The starting design is a nanobody that meets a domain of human Toll-like receptor 5 (TLR5) with all three CDR loops.

Target: YKYDAYLCFSSKDFTWVQNALLKHLDTQYSDQNRFNLCFEERDFVPGENRIANIQDAIWNSRKIVCLVSRHFLRDGWCLEAFSYAQGRCLSDLNSALIMVVVGSLSQYQLMKHQSIRGFVQKQQYLRWPEDLQDVGWFLHKLSQQI

Starting nanobody: EVQLVESGGGLVQPGGSLRLSCAASGFTFSDYAMGWFRQAPGQEREFVALISWRGGSTDYSDSAKGRFTISRDNAKNTVYLQMNSLKPEDTGVYFCAAVEYIYDSSGTYDYWGQGTQVTVSS

The predicted pose of the binder on its target:
């Protein structure tokens, strides 16, 4: 695989993703970091079809991390990417899709979206912590799953 | 349009108390963590307190711990800062701020208020 993980998120969440995740996980942000990550704002080919870039990112990455926020759920491209990544996981023996819930989203709100409903029902997701003291523990846990 | 409007500032003697309020509009208040910051003349803005969107988690600066209490009322779209045992060092402009996702206390906030002046003087 070209990448350890593809990060799929709404562009409205980019500032949070950069400061909370990329600065701590991505080798291009620091040589002390562990992972070669892929995300749209840096790694997509300008002028290429967006769905083609998403599909290429999914197939070239060992893991797919979907950062499911309120903005993610309102973005048809993000939901399409989630559905496409699930199709790849069904063809593999190993689950490659990691779902992370971000922000004030209840299970009831998540269950409204068919694309993610299976993961929500099985409690197959991580939740970004509400308490700052838990952020370090979360980053460690996410790193173990990647 | 998003608005955060602080109130409750004023002049108070050392050892006194003030209660700051921040009324929010233009966004879904219960989806945001809320923070209080302060800025003394010639100083950088500094973190005071933070409360999660449900109110179940709070964080305080070392200077605020034990003296200040942050709280929120999601029905009134309002966040509060109860300041007790005030010291001259607490003098400054106090700002309310809102962010969807917390990653550190000094991080980037999405919205800021205009500030309310607190002066602690003999």

Numbering runs sequentially along each chain, not by an antibody scheme, and residues are the binder's unless marked as the target's. Asp31 (CDR1) and Glu100 (CDR3) form salt bridges with target Arg70, while CDR2 gathers around target Glu130. In CDR3, Tyr101 and Tyr103 rest against target Trp16, and Ile102 against target Leu132.

All structures and outcomes here are computed predictions, not measurements. Each mutant is compared with its parent, the best design so far.

## Mutant 1

Q: Do Ser30Asp and Arg54Ser weaken or strengthen predicted association with the target?

A: They strengthen it, and both are kept. In CDR2, Arg54's salt bridge to target Glu130 gives way to backbone and side-chain hydrogen bonds from Ser54. A short donor may suit this carboxylate better, though the substitutions are not separated. Position 30, in CDR1, only grazes target Ser104 either way.

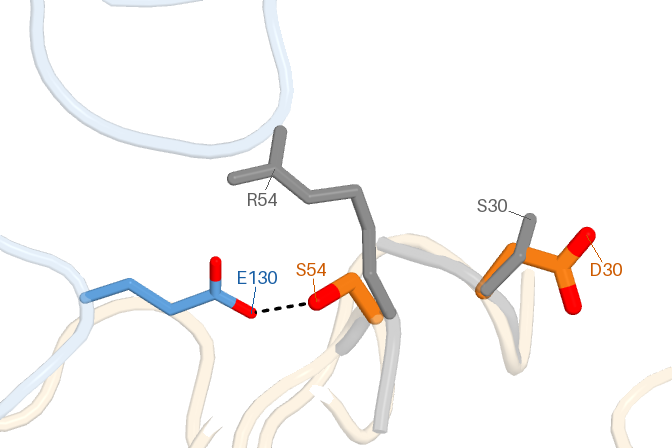
Arg54Ser and Ser30Asp with target Glu130, showing old side chains in gray, new in orange and target residues in blue. Dashes in these pictures mark polar contacts in a single prediction; the text counts only contacts that most of the models share.

## Mutant 2

Q: With Asp30Ser and Glu100Gln, is modelled binding tightened or loosened?

A: Greatly loosened, by the look of it, so the parent stays. Glu100 pairs with target Arg70 and hydrogen-bonds to target His71, whereas neutral Gln100 merely brushes target Trp16 and His71. Position 30 remains marginal, making the lost charge the likelier cause.

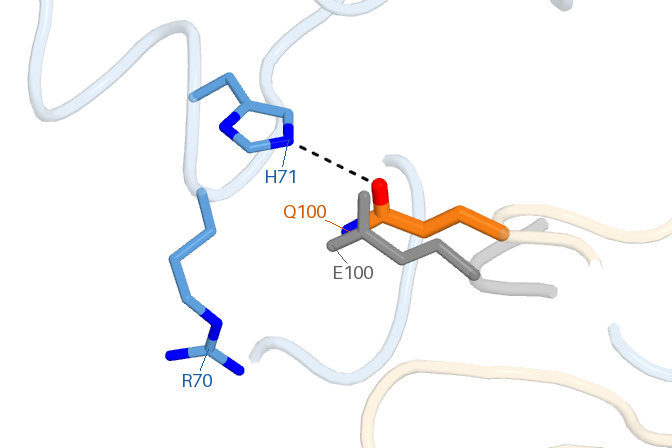
Glu100Gln with target Arg70 and His71.

## Mutant 3

Q: Give a verdict on Ala33Tyr with Ser106Thr: tighter, looser or the same predicted binding?

A: Tighter, and both carry forward. In CDR1, Ala33 makes no lasting contact, but Tyr33 lies against target Glu130 and hydrogen-bonds to its backbone. That extra reach plausibly outweighs contacts lost by Leu50, Glu100 and Tyr103. Position 106, in CDR3, stays unengaged.

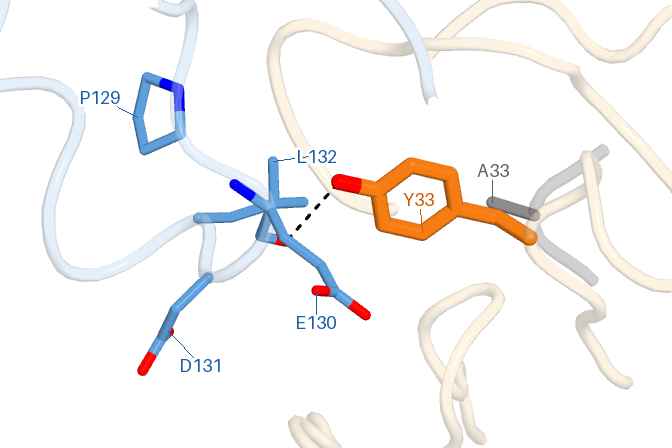
Ala33Tyr with target Pro129, Glu130, Asp131 and Leu132.

## Mutant 4

Q: Do Asp30Ser, Ser105Ala and Thr108Leu weaken or strengthen the computed association?

A: They do neither, and the parent stands. In CDR3, Leu108 settles against target Thr15, which Thr108 only skims, to no evident benefit. Positions 30 and 105 still just graze target Ser104 and Leu132, respectively.

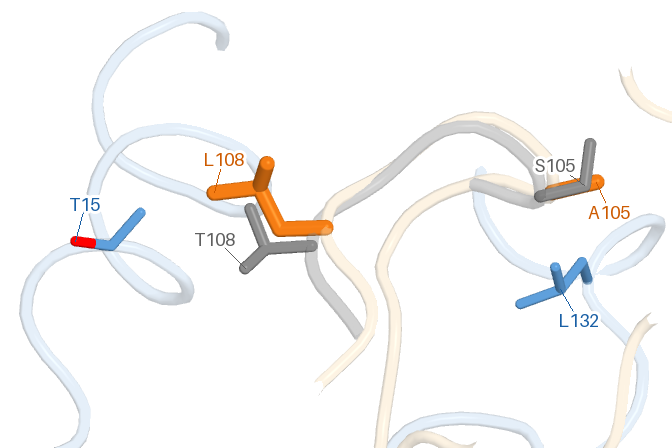
Thr108Leu and Ser105Ala with target Thr15 and Leu132.

## Mutant 5

Q: With Asp30Ser, Ser105Ala and Gly107Gln, is predicted binding tightened or loosened?

A: Seemingly neither, so none is kept. Positions 30 and 105 stay peripheral, and CDR3 position 107 finds no partner. Shifts elsewhere may cancel: for example, Tyr101 leaves target Asp13 and hydrogen-bonds to the backbone of target Arg70.

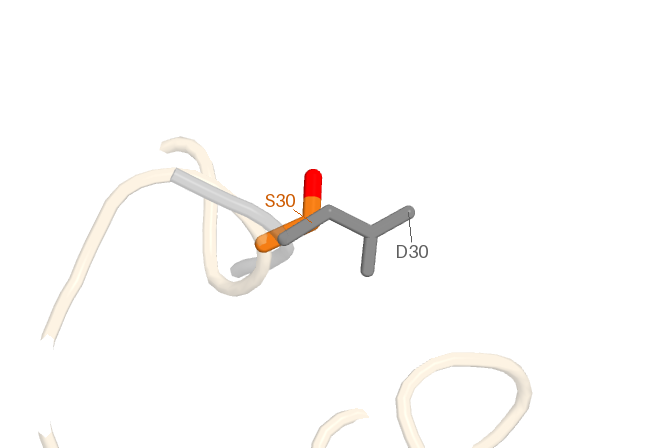
Asp30Ser, with no target residue near enough to draw.

## Mutant 6

Q: Give a verdict on Asp30Ser, Tyr33Thr and Thr106Ser: tighter, looser or the same modelled binding?

A: Looser, and the parent stays. Thr33 loses both the tyrosine's packing and its hydrogen bond with target Glu130, presumably because it is too short. Positions 30 and 106 have little contact to lose, which points to the missing tyrosine.

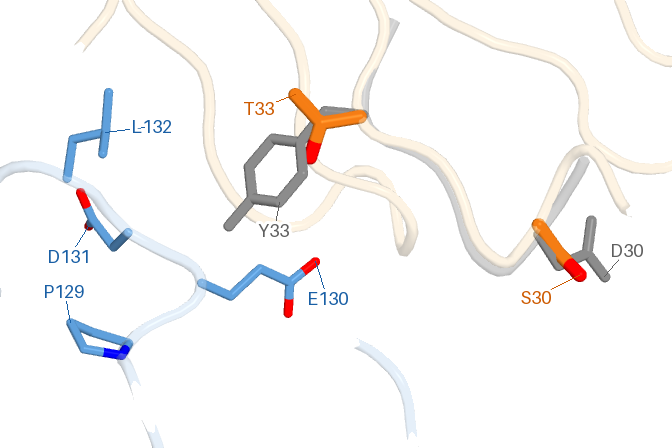
Tyr33Thr and Asp30Ser with target Pro129 through Leu132.

## Mutant 7

Q: Are Asp59Leu and Ser105Ala expected to weaken or strengthen association?

A: Neither, so the parent is unchanged. In CDR2, Leu59 leans on target Gln133, where Asp59 has no stable contact, and Tyr33 and Leu50 now meet target Leu132, which position 105 still only skims. The added packing apparently counts for little.

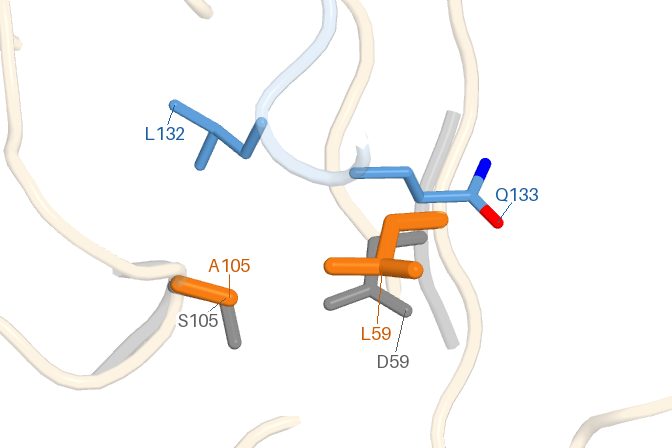
Asp59Leu and Ser105Ala with target Leu132 and Gln133.

## Mutant 8

Q: With Asp59Leu and Thr108Arg, is computed binding tightened or loosened?

A: Seemingly neither, and the parent remains. Leu59 again reaches target Gln133. Arg108, like the threonine, hardly meets target Thr15, and its charge finds no partner on the target.

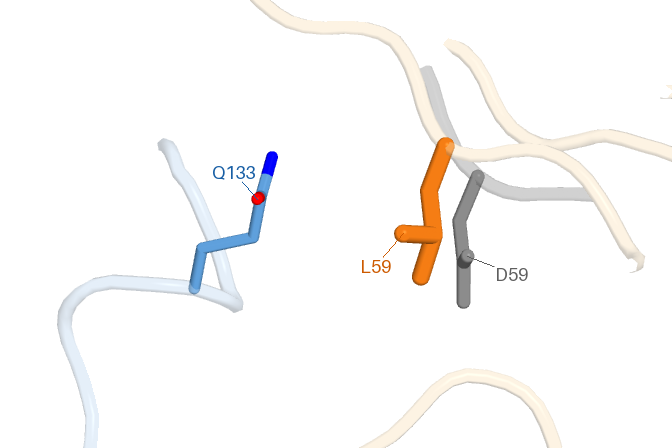
Asp59Leu with target Gln133.

## Mutant 9

Q: Give a verdict on Asp59Leu, Ser105Ala, Thr106Glu and Gly107Gln: tighter, looser or the same predicted binding?

A: Slightly tighter, and all four are kept. Leu59 meets target Gln133, Ala105 stays marginal, and positions 106 and 107 remain unengaged. Ile102 gains a backbone hydrogen bond to target Trp16, while Tyr101 trades target Asp13 for target His71 and the backbone of target Arg70. CDR3 may sit a little better, but no single substitution can take the credit.

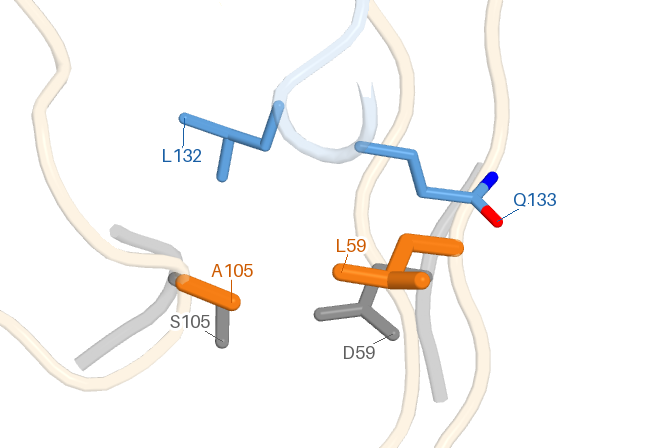
Asp59Leu and Ser105Ala beside target Leu132 and Gln133.

## Mutant 10

Q: Do Asp30Ser, Ile102Met and Thr108Glu weaken or strengthen the modelled association?

A: They do neither, so the parent stands. Met102 preserves isoleucine's backbone hydrogen bonds to target Trp16 and Trp128 and its packing against target Leu132, suggesting that either hydrophobic side chain serves. Positions 30 and 108 gain nothing.

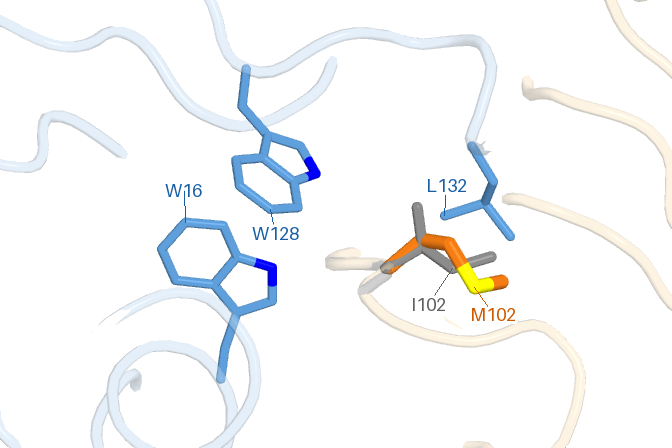
Ile102Met with target Trp16, Trp128 and Leu132.

## Mutant 11

Q: With Gly56Arg, Tyr103Val and Ala105Gly, is predicted binding tightened or loosened?

A: Greatly loosened, by the look of it, and none is kept. Val103 holds target Asn19 and Ala20 but loses target Trp16, as does the Ile102 backbone. In CDR2, Arg56 turns a faint contact with target Glu130 into a salt bridge, without rescuing the mutant. Position 105 stays marginal, but a flexible glycine there and the smaller valine may together unsettle CDR3.

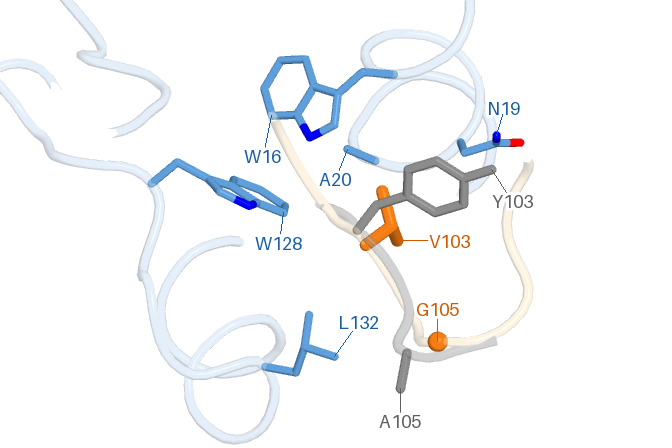
Tyr103Val and Ala105Gly with target Trp16, Asn19, Ala20, Trp128 and Leu132.

## Mutant 12

Q: Give a verdict on Asp30Ser, Ser57Arg and Thr108Glu: tighter, looser or the same computed binding?

A: The same, and the parent stays. In CDR2, Arg57 keeps serine's contact with target Asp131 and adds target Glu130, but forms no salt bridge. Ser54 loses its backbone hydrogen bond to that glutamate, perhaps offsetting the gain. Contacts at positions 30 and 108 are unchanged.

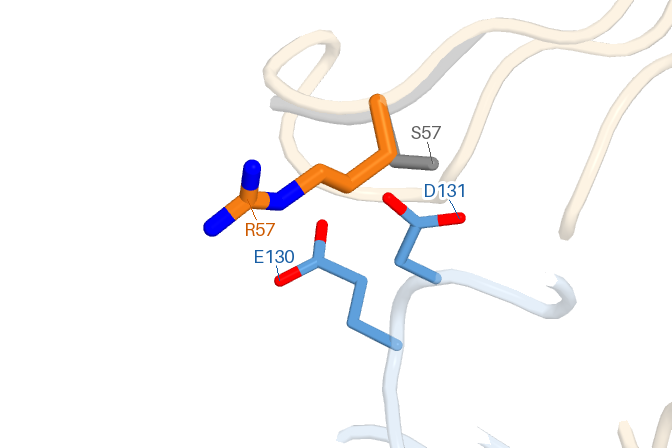
Ser57Arg with target Glu130 and Asp131.

## Mutant 13

Q: Does Asp30Ser alone weaken or strengthen predicted association?

A: It does neither, so Asp30 stays. Both residues only brush target Ser104. This suggests that Arg54Ser drives the gain in the first mutant.

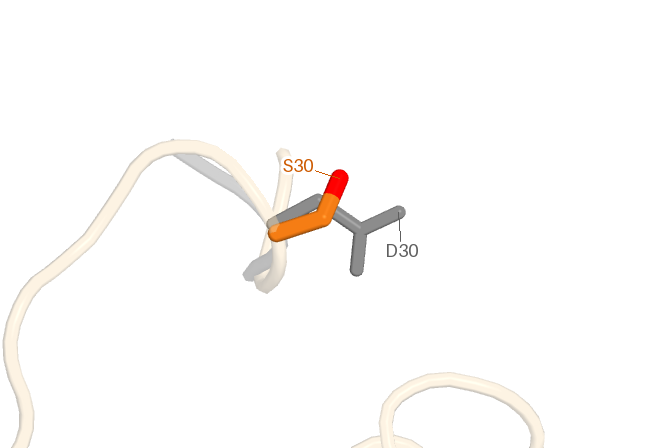
Asp30Ser, with no target residue within drawing range.

## Mutant 14

Q: With Asp30Ser, Leu59Phe and Thr108Glu, is modelled binding tightened or loosened?

A: Seemingly neither, and the parent remains. Phe59 meets target Gln133 as leucine does, and positions 30 and 108 add nothing. Tyr101 loses target Arg70 and His71, and Tyr103 loses target Trp16. The contacts do not explain why this is tolerated.

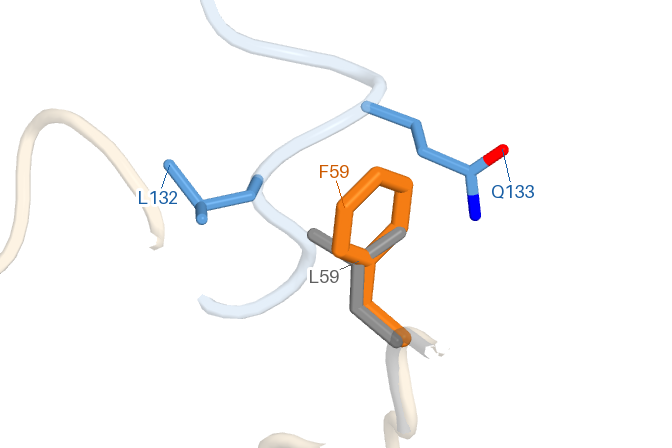
Leu59Phe with target Leu132 and Gln133.

## What the predictions favor

Mutant 9 is the best design, with a confidently modelled interface and far better predicted binding than the start. It carries Ser30Asp, Ala33Tyr, Arg54Ser, Asp59Leu, Ser105Ala, Ser106Glu and Gly107Gln.

Its sequence: EVQLVESGGGLVQPGGSLRLSCAASGFTFDDYYMGWFRQAPGQEREFVALISWSGGSTLYSDSAKGRFTISRDNAKNTVYLQMNSLKPEDTGVYFCAAVEYIYDAEQTYDYWGQGTQVTVSS

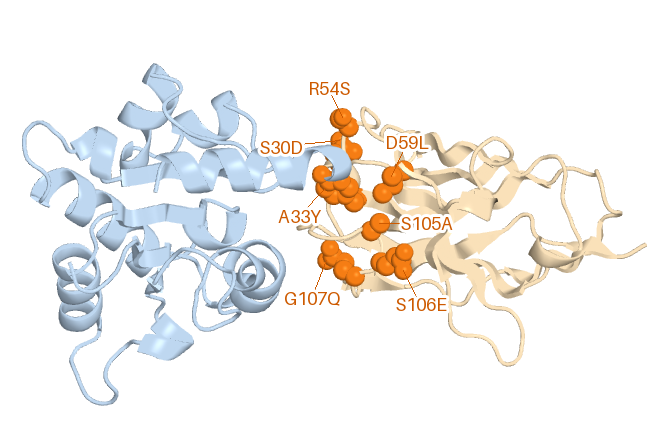
The final complex, with the target pale blue, the binder pale orange and side chains that differ from the start as orange spheres.

The predictions favor surrounding target Glu130 with small hydrogen-bond donors, Ser52 and Ser54, and aromatic rings, Tyr33 and Trp53. Near target Arg70 they favor acidic residues: Asp31 holds a salt bridge, and Glu100 seems worth keeping, although it is not among the final design's steady contacts. Across target Trp16 and Leu132, they favor Tyr101 and Tyr103 flanking a hydrophobic residue at 102.

Positions 30, 59 and 108 tolerate variety, and mutants adding arginine near target Glu130 show no predicted benefit. The changes to avoid, each seen only alongside others, are shortening Tyr33, neutralizing Glu100, and shrinking Tyr103 together with Gly56Arg and Ala105Gly.